Substitutions in a nanobody designed against dephospho-CoA kinase

Target, dephospho-CoA kinase from Actinomycetes: MLRMGLTGGIGSGKSTVAGLLAARGAWIVDADRIAREVVEPGTPGLAAVVEAFGPGVLTAEGTLDRPALAAIVFADPAARATLDGIVHPLVRARAAEVVAAAPPDAVVVQDVPLLVETGQAASYDLVLVVETDPETRVRRLVQRGLTEDDARARIAAQATDEQRRAVADVVLDNSGTAAELEAQVERFWAERVAPALR

Starting nanobody (VHH): ELQLVESGGGLVQAGGSLTVSCAASGFTVSTSLVGWSRQAPGKERELVAAINGPGHINYADTVKGRFTISRDNAKNTLYLQMNSLKPEDTAMYYCAKAYFHLFKLTYYWGQGTQVTVSG

Modelled complex:
Amino acid sequence: MLRMGLTGGIGSGKSTVAGLLAARGAWIVDADRIAREVVEPGTPGLAAVVEAFGPGVLTAEGTLDRPALAAIVFADPAARATLDGIVHPLVRARAAEVVAAAPPDAVVVQDVPLLVETGQAASYDLVLVVETDPETRVRRLVQRGLTEDDARARIAAQATDEQRRAVADVVLDNSGTAAELEAQVERFWAERVAPALR
Amino acid sequence: ELQLVESGGGLVQAGGSLTVSCAASGFTVSTSLVGWSRQAPGKERELVAAINGPGHINYADTVKGRFTISRDNAKNTLYLQMNSLKPEDTAMYYCAKAYFHLFKLTYYWGQGTQVTVSG
């Protein structure tokens, strides 16, 4: 099993790279999808969150009201610890299940947005960093509905490109065309992944 | 550059009222998770009030009914109206913006404004 950590700054296009790797047979462990999954309606996770924080964290449709929960845990260390104590074990257990279901010779890609900030680089056989120039990241975030100032603030709050490069085994540049990115992924797969599968 | 600048703190008698404000730049208050915390000497920082983009409000139990959080979108400013002040409300009051994504929180804090309640 080859375990890869995939990271990059907000607006870098990590999901595009994950899709290209999946198309080549990689097993994607998407931490964001798992974090959503473990608190879907009918799950023990949502029941535990409602028990801890009350029914005010539910929408009328019975889904988790994430903005309401955010306001409850804002600047409240005890509420934050309670939420983390519910969610973190569930995310870890589900991620472990996804990895365990993979073939013994699988390429497993873990999407870890805060890999550098949380010091997780040593946990992986390879660390992939997706980079995109700051102005392109801003444009993409603005297209998603952020103001330019909000986009720049979110970029500035994360690790720098230099910090990510310091732990990267491979850097993929998503500042160009989709075809240019795909060519980089193809070269990476042929050079680093395919030999490890033999 | 993201900045949060608190003002309006001061000395007030018990039972009195005071409004503190937080001028924000580098982000839009009306679409953000923003709020107030406070820290008394020798105590941990604690929640006072929070408001998010959709308008969900959370107050600490100790201030419910006495404090009101609000925002002025035209001025990009967050307010805390404090009524019926008690000596226990004496603290440094901090404005904050938070980014909450899939159970991860990042905070941006202001420098604080001192509120002192005498009597």
């Amino acid at each position: 099993m080859l375990r890869m950590g995939l990271t990059g700054g907000i607006g870098s296009g990590k999901s595009t790279v994950a899709g290209l790797l999946a198309a080549r047979g990689a097993w994607i462990v998407d931490a964001d999808r798992i974090a959503r999954e473990v608190v879907e309606p009918g799950t023990p996770g949502l029941a535990a969150v409602v028990e801890a924080f009350g029914p005010g964290v539910l929408t009328a449709e019975g889904t988790l009201d994430r903005p309401a929960l955010a306001a409850i845990v804002f600047a409240d260390p005890a509420a934050r610890a309670t939420l983390d104590g519910i969610v973190h074990p569930l995310v870890r257990a589900r991620a472990a299940e996804v990895v365990a279901a993979a073939p013994p010779d699988a390429v497993v890609v873990q999407d870890v947005p805060l890999l550098v900030e949380t010091g997780q680089a040593a946990s992986y056989d390879l660390v992939l960093v997706v980079e995109t120039d700051p102005e392109t990241r801003v444009r993409r975030l603005v297209q998603r509905g952020l103001t330019e100032d909000d986009a720049r603030a979110r970029i500035a709050a994360q690790a720098t490109d230099e910090q990510r490069r310091a732990v990267a085994d491979v850097v993929l540049d998503n500042s160009g065309t989709a075809a240019e990115l795909e060519a980089q992924v193809e070269r990476f797969w042929a050079e680093r992944v395919a030999p490890a599968l033999r | 550059e993201l900045q949060l600048v608190e003002s309006g703190g001061g000395l007030v008698q018990a039972g009195g009222s005071l409004t503190v404000s937080c001028a924000a730049s580098g982000f839009t208050v009306s679409t953000s998770l923003v709020g107030w915390s406070r820290q008394a000497p020798g105590k941990e920082r604690e929640l006072v009030a929070a408001i998010n983009g959709p308008g969900h409000i959370n107050y600490a139990d100790t201030v419910k009914g006495r404090f009101t959080i609000s925002r002025d979108n035209a001025k990009n400013t967050l307010y805390l109206q404090m009524n019926s002040l008690k000596p226990e409300d004496t603290a440094m009051y901090y404005c904050a913006k938070a980014y909450f994504h899939l159970f991860k929180l990042t905070y941006y804090w202001g420098q604080g404004t001192q509120v002192t309640v005498s009597g």

The site was mostly helical. The target's stretch from P67 to A75 met all three CDRs and a framework residue, with several binder side chains gathered around its F74. CDR3 also reached a hydrophobic pocket lined by target A35, V39, L64, L69, L83 and V87, and charged target residues including D32, R36 and R154. Numbering is sequential along each chain, with no antibody scheme.

All structures and outcomes here were computed, and none reflects a measured affinity. Each mutant was made from and compared with the reference, the best design up to that point.

The first mutant combined L33D and F103Y. In CDR1, L33 had rested against target A70, A71 and F74, while F103 in CDR3 had occupied the hydrophobic pocket. The modelled interface deteriorated, and the starting design remained the reference. The mutant could not be placed reliably on the target. Both substitutions brought polar groups to nonpolar surfaces, so either might have been responsible.

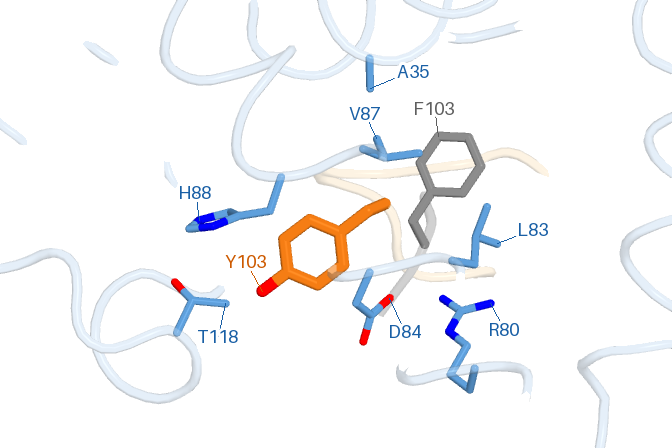
F103Y, with the old side chain gray, the new one orange, and target A35, R80, L83, D84, V87, H88 and T118 blue. The close-ups each come from a single predicted structure, whose polar contacts are dashed; some don't hold up in repeat predictions, and the text doesn't count them.

Next came V34L in CDR1 and L105I in CDR3. V34 had only grazed target F74, and L105 had lain against target V73 and R80. The modelled interface improved, making this the reference. L34 stayed marginal, I105 kept the contact with R80, and binder Y99 gained a hydrogen bond to target D150. That bond may have helped, but neither substitution could be credited separately.

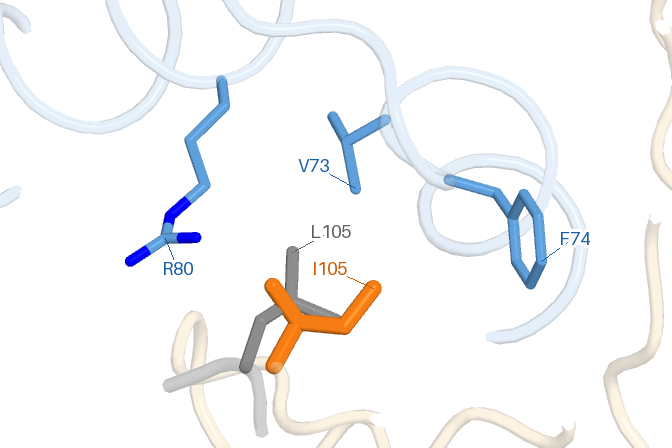
L105I beside target V73, F74 and R80.

N52S shortened a CDR2 residue that had touched target P67 and hydrogen-bonded to its backbone. It was predicted to be advantageous and was carried forward. Serine kept the contact without the bond, while binder H56 gained a hydrogen bond to target D65 and contact with P67, and binder A50 reached target A71. The smaller side chain probably let CDR2 settle more closely.

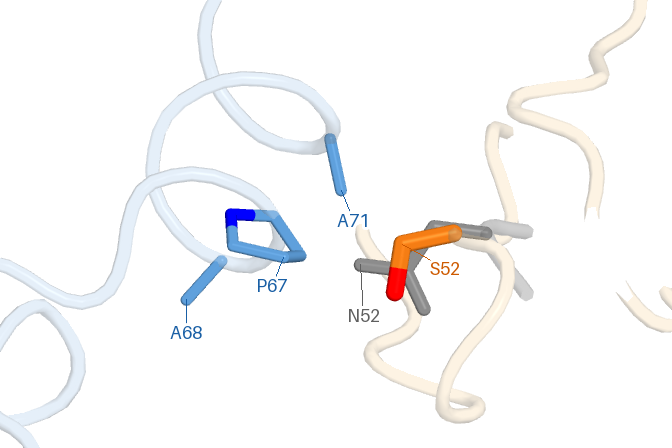
N52S with target P67, A68 and A71.

H56F and A98Y were tried together. In CDR2, H56 had bonded to target D65 and lain against P67 and A68; in CDR3, A98 had touched target F74. The modelled interface deteriorated sharply, and no dependable binding geometry emerged. Phenylalanine could not have supplied the histidine's hydrogen bond, and tyrosine may have crowded F74, though the effects were not separated.

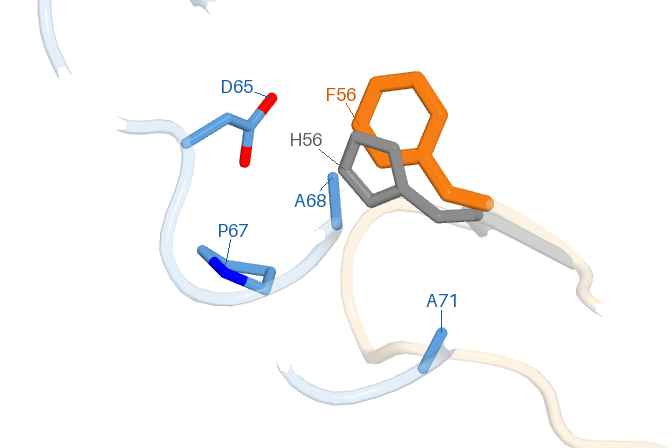
H56F laid onto the earlier design's pose, with target D65, P67, A68 and A71.

G35R put a long, charged side chain in CDR1, where glycine had scarcely reached target F74. The substitution was predicted to be damaging. Arginine did pack against F74, but binder framework residue L47 lost both its own contact there and its backbone hydrogen bond with target A75. The added bulk seemed to displace existing interactions.

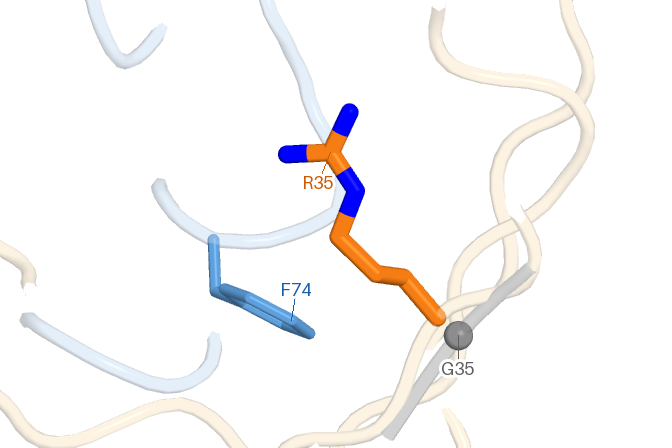
G35R near target F74, with the old binder laid onto the new pose.

N58F replaced a CDR2 asparagine that had nestled against target A71 and I72 and hydrogen-bonded to the backbone of both. The modelled interface deteriorated greatly. The ring lay against target A75 and P77 instead, and binder Y107 lost its bond to the A75 backbone. New hydrophobic contact apparently could not replace an amide matched to exposed main chain.

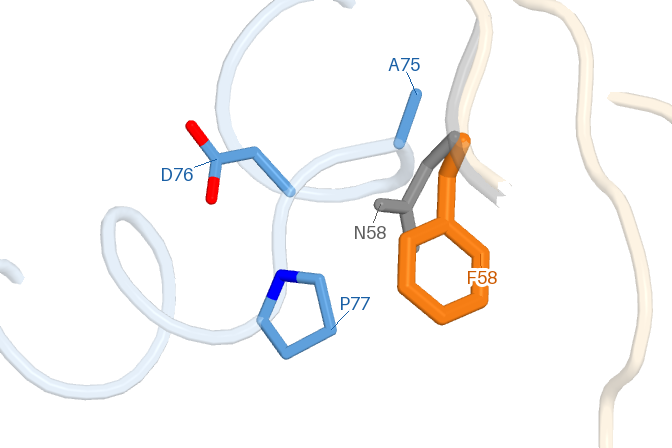
N58F with target A75, D76 and P77, the old binder laid onto the new pose.

Another mutant paired S52P with Y107G. S52 had touched target P67, while Y107 in CDR3 had leaned on target F74 and bonded to the backbone of A75. The pair was predicted to be severely damaging. G107 made no lasting contact, P52 only brushed the target, and binder P54 came away from P67. Losing the tyrosine's ring and hydroxyl was a plausible cause, although proline may also have distorted CDR2.

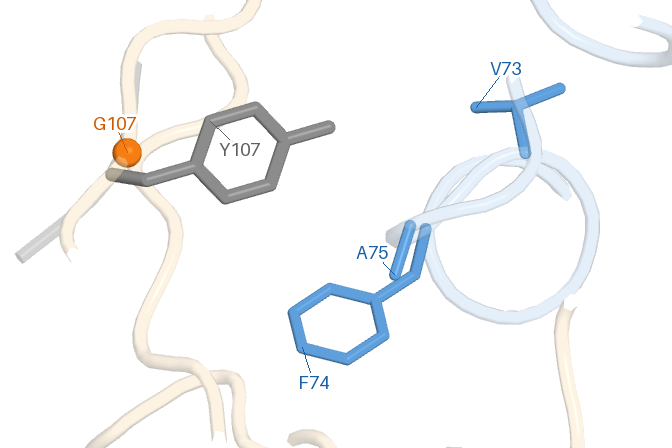
Y107G with target V73, F74 and A75.

F103W enlarged the pocket residue, and the accompanying Y108I changed a CDR3 position with no consistent target contact. They were predicted to be tolerated, and the reference stayed as it was. Tryptophan kept the pocket contacts, added target R66 and bonded to the backbone of target A35, while the backbone bond to target R80 disappeared. I108 merely skimmed target A153. The pocket appeared to have room for a larger aromatic without rewarding it.

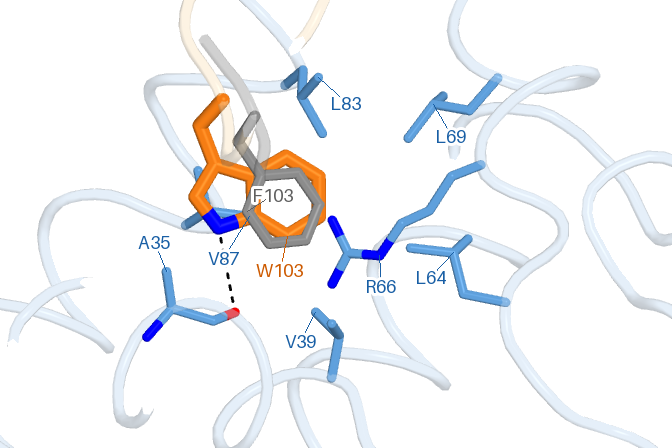
F103W among target A35, V39, L64, R66, L69, L83 and V87.

G26R, A50I and H56I came as a set. G26 in CDR1 had been at the fringe of target T147, D149 and D150, A50 had touched target A71 and F74, and H56 had held the bond to target D65. The modelled interface deteriorated markedly. R26 formed a salt bridge with D149, but the D65 bond vanished, binder L33 left target A70 and F74, and binder L47 lost its backbone bond. Disruption around CDR2 probably outweighed the peripheral charge pair.

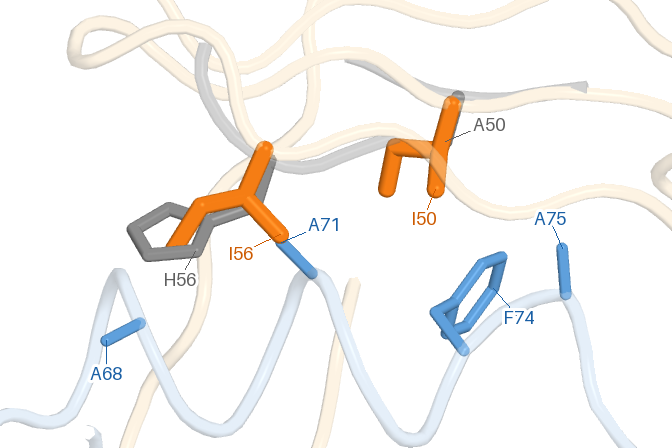
H56I and A50I with target A68, A71, F74 and A75, the old binder laid onto the new pose.

N58F was then combined with K104Y, changing the asparagine bonded to target A71 and I72 and a CDR3 lysine resting on target L114. This was predicted to be highly damaging. Y104 added contact with target T118, but F58 again lacked the backbone bonds and lay against target A75, D76 and P77. Given its effect alone, N58F was probably enough to explain the result.

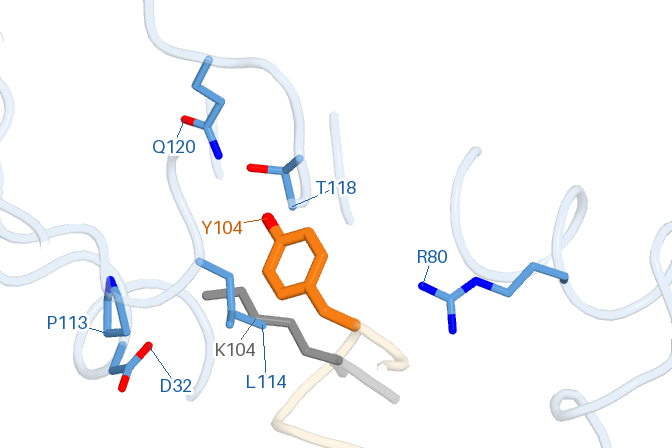
K104Y with target D32, R80, P113, L114, T118 and Q120.

Y99R altered a CDR3 residue that had lain against target A153 and R154. The modelled interface was essentially unchanged, and the substitution was not kept. Arginine still contacted R154 despite their shared positive charge, perhaps because solvent softened the repulsion.

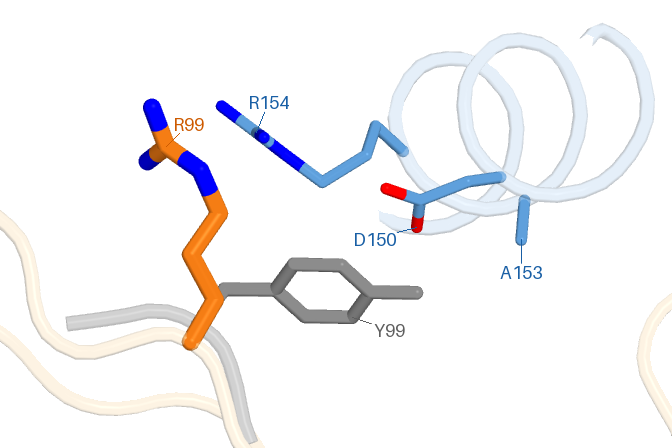
Y99R beside target D150, A153 and R154.

A96L enlarged a residue at the base of CDR3 that had touched target F74. The modelled interface deteriorated. Leucine kept that contact, but binder L47 lost its backbone bond with target A75, and binder F100 parted from target L69. As with G35R, extra volume beside F74 seemed to push neighboring contacts apart.

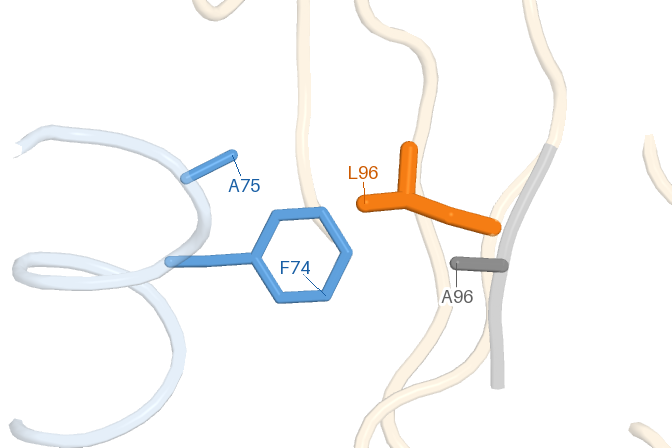
A96L with target F74 and A75.

Y99N and L102D changed CDR3 residues that had contacted target A153 and R154, and target D32 and R36, respectively. The pair was predicted to be tolerated and was not carried forward. N99 hardly reached R154. D102 formed a salt bridge with R36 but sat near the like-charged D32, which in turn paired with binder K104. The electrostatic gains may have been offset by repulsion and lost packing.

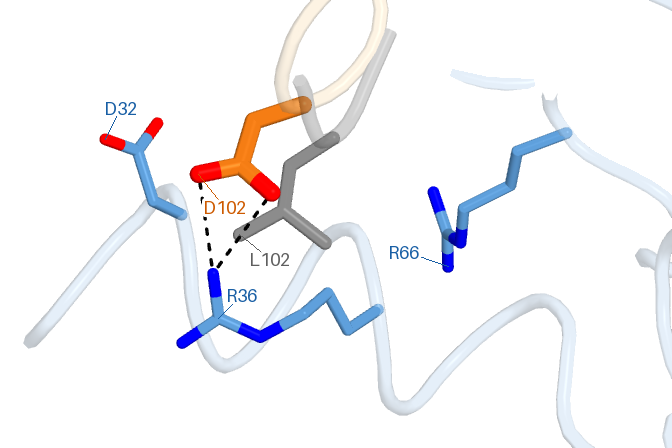
L102D with target D32, R36 and R66.

Y99T on its own removed the ring that had rested on target A153 and R154. The modelled interface held steady, as did the reference. Threonine made only a glancing contact with R154, suggesting, like the arginine and asparagine variants, that the tyrosine contributed little in this background.

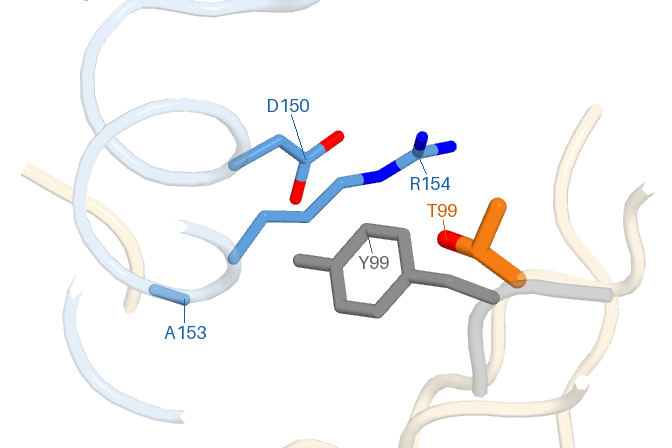
Y99T near target D150, A153 and R154.

F100S, K104R and I105L changed CDR3 together, with position 105 returning to its starting residue. F100 had packed against target L69, A70, V73 and L83, K104 had touched target L114, and I105 had by now only skirted target V73, F74 and R80. The modelled interface improved, and all three entered the reference. S100 gave up the hydrophobic contacts, but L105 settled on target A70, V73 and F74. R104 formed a salt bridge with target D84 and lay against L114, T118 and the like-charged R80, while binder H101 bonded to target D32. The loop may have repacked as a whole, with no single substitution shown to be responsible.

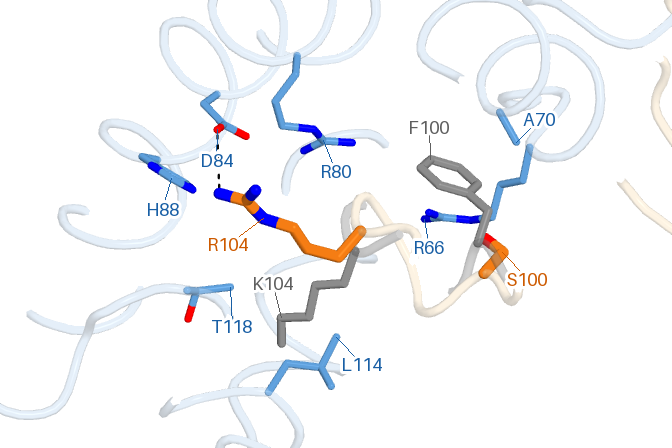
K104R and F100S with target R66, A70, R80, D84, H88, L114 and T118.

A50V was paired with Y99W. A50 had touched target A71 and F74, and in this reference Y99 had bonded to target D150 and also contacted A153, R154 and A157. The combination was predicted to be damaging. Both new residues kept most of those interactions, so the contacts offered no clear explanation. Binder N58 did lose its packing against A71, possibly through crowding by valine.

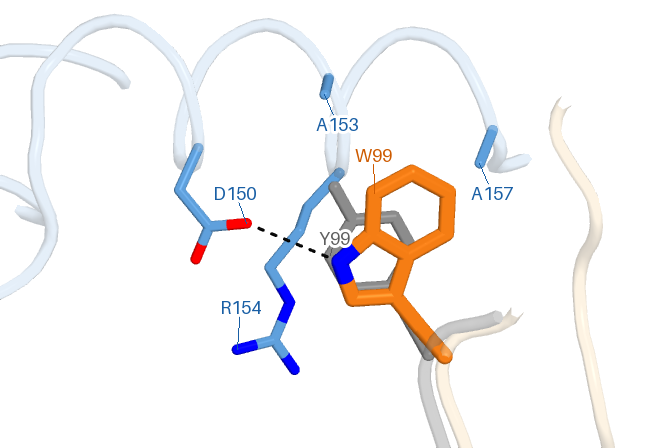
Y99W with target D150, A153, R154 and A157.

Y99D, H101K and L102Y were introduced together. Y99 had lain along the target helix carrying D150, H101 had bonded to target D32 and touched P113 and L114, and L102 had contacted target D32 and R36. The modelled interface deteriorated. Y102 added a hydrogen bond to R36, but D99 had no stable contact and K101 only grazed D32. The losses at binder positions 99 and 101 likely outweighed the gain.

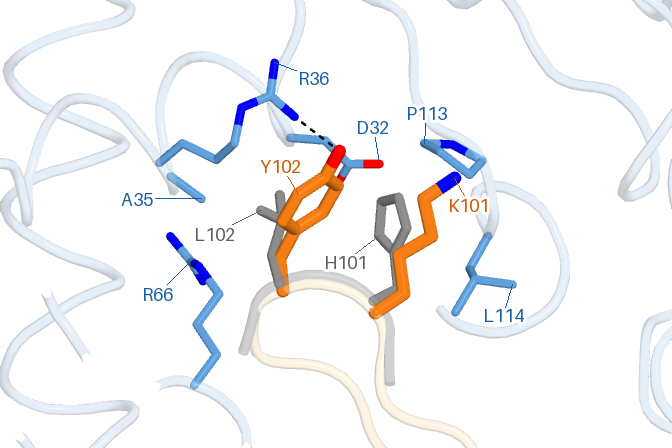
L102Y and H101K with target D32, A35, R36, R66, P113 and L114.

A50Y, N58F and T106L replaced, in order, the alanine against target A71 and F74, the asparagine bonded to target A71 and I72, and a CDR3 threonine touching target A157. The set was predicted to be very damaging, and the complex could not be modelled with confidence. N58F had been harmful alone, and a second large ring in CDR2 may have compounded it.

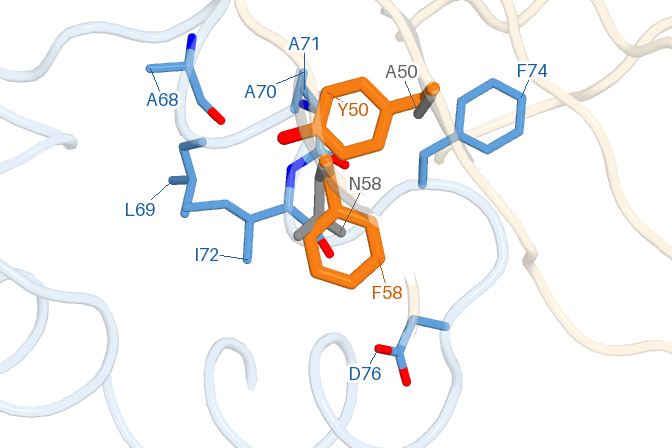
N58F and A50Y laid onto the earlier design's pose, with target A68, L69, A70, A71, I72, F74 and D76.

The best design overall was the mutant made with F100S, K104R and I105L, which differed from the start by V34L, N52S, F100S and K104R. Its modelled interface was greatly improved over the starting one, although confidence in that interface was moderate.

Final nanobody: ELQLVESGGGLVQAGGSLTVSCAASGFTVSTSLLGWSRQAPGKERELVAAISGPGHINYADTVKGRFTISRDNAKNTLYLQMNSLKPEDTAMYYCAKAYSHLFRLTYYWGQGTQVTVSG

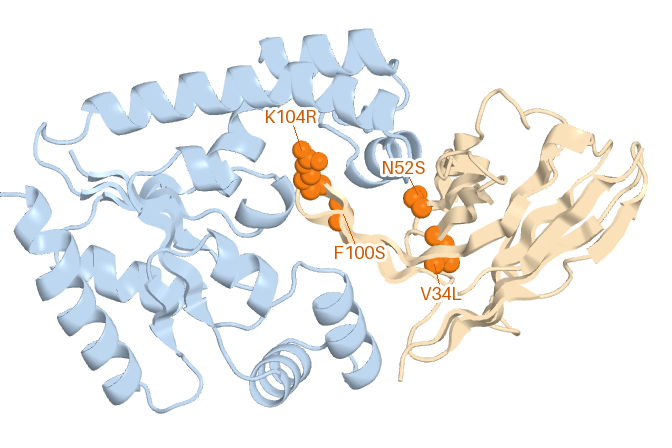
The whole final complex, with the target pale blue, the binder pale orange and side chains that differ from the start as orange spheres.

The predictions favored a binder that enclosed target F74 without crowding it, using L33, L47, L105 and Y107 for packing and keeping positions 35, 50, 96 and 98 small. In CDR2 they favored serine at 52, histidine at 56 to bond with target D65, and especially asparagine at 58 to engage the backbone of target A71 and I72. In CDR3 they supported phenylalanine or tryptophan at 103 for the hydrophobic pocket, H101 facing target D32, and R104 facing target D84 in the company of S100 and L105. Binder position 99 accepted varied side chains before that CDR3 change, but may have been less permissive afterward.

The clearest things to avoid, each tested alone, were phenylalanine at binder position 58 and added bulk at 35 or 96. Larger residues at 50 or 98, a charge at 33, nonpolar replacements for H56 and removal of the Y107 side chain were also disfavored, though only seen in combinations. Around target F74, new contacts did not make up for lost backbone hydrogen bonds in the modelled interface.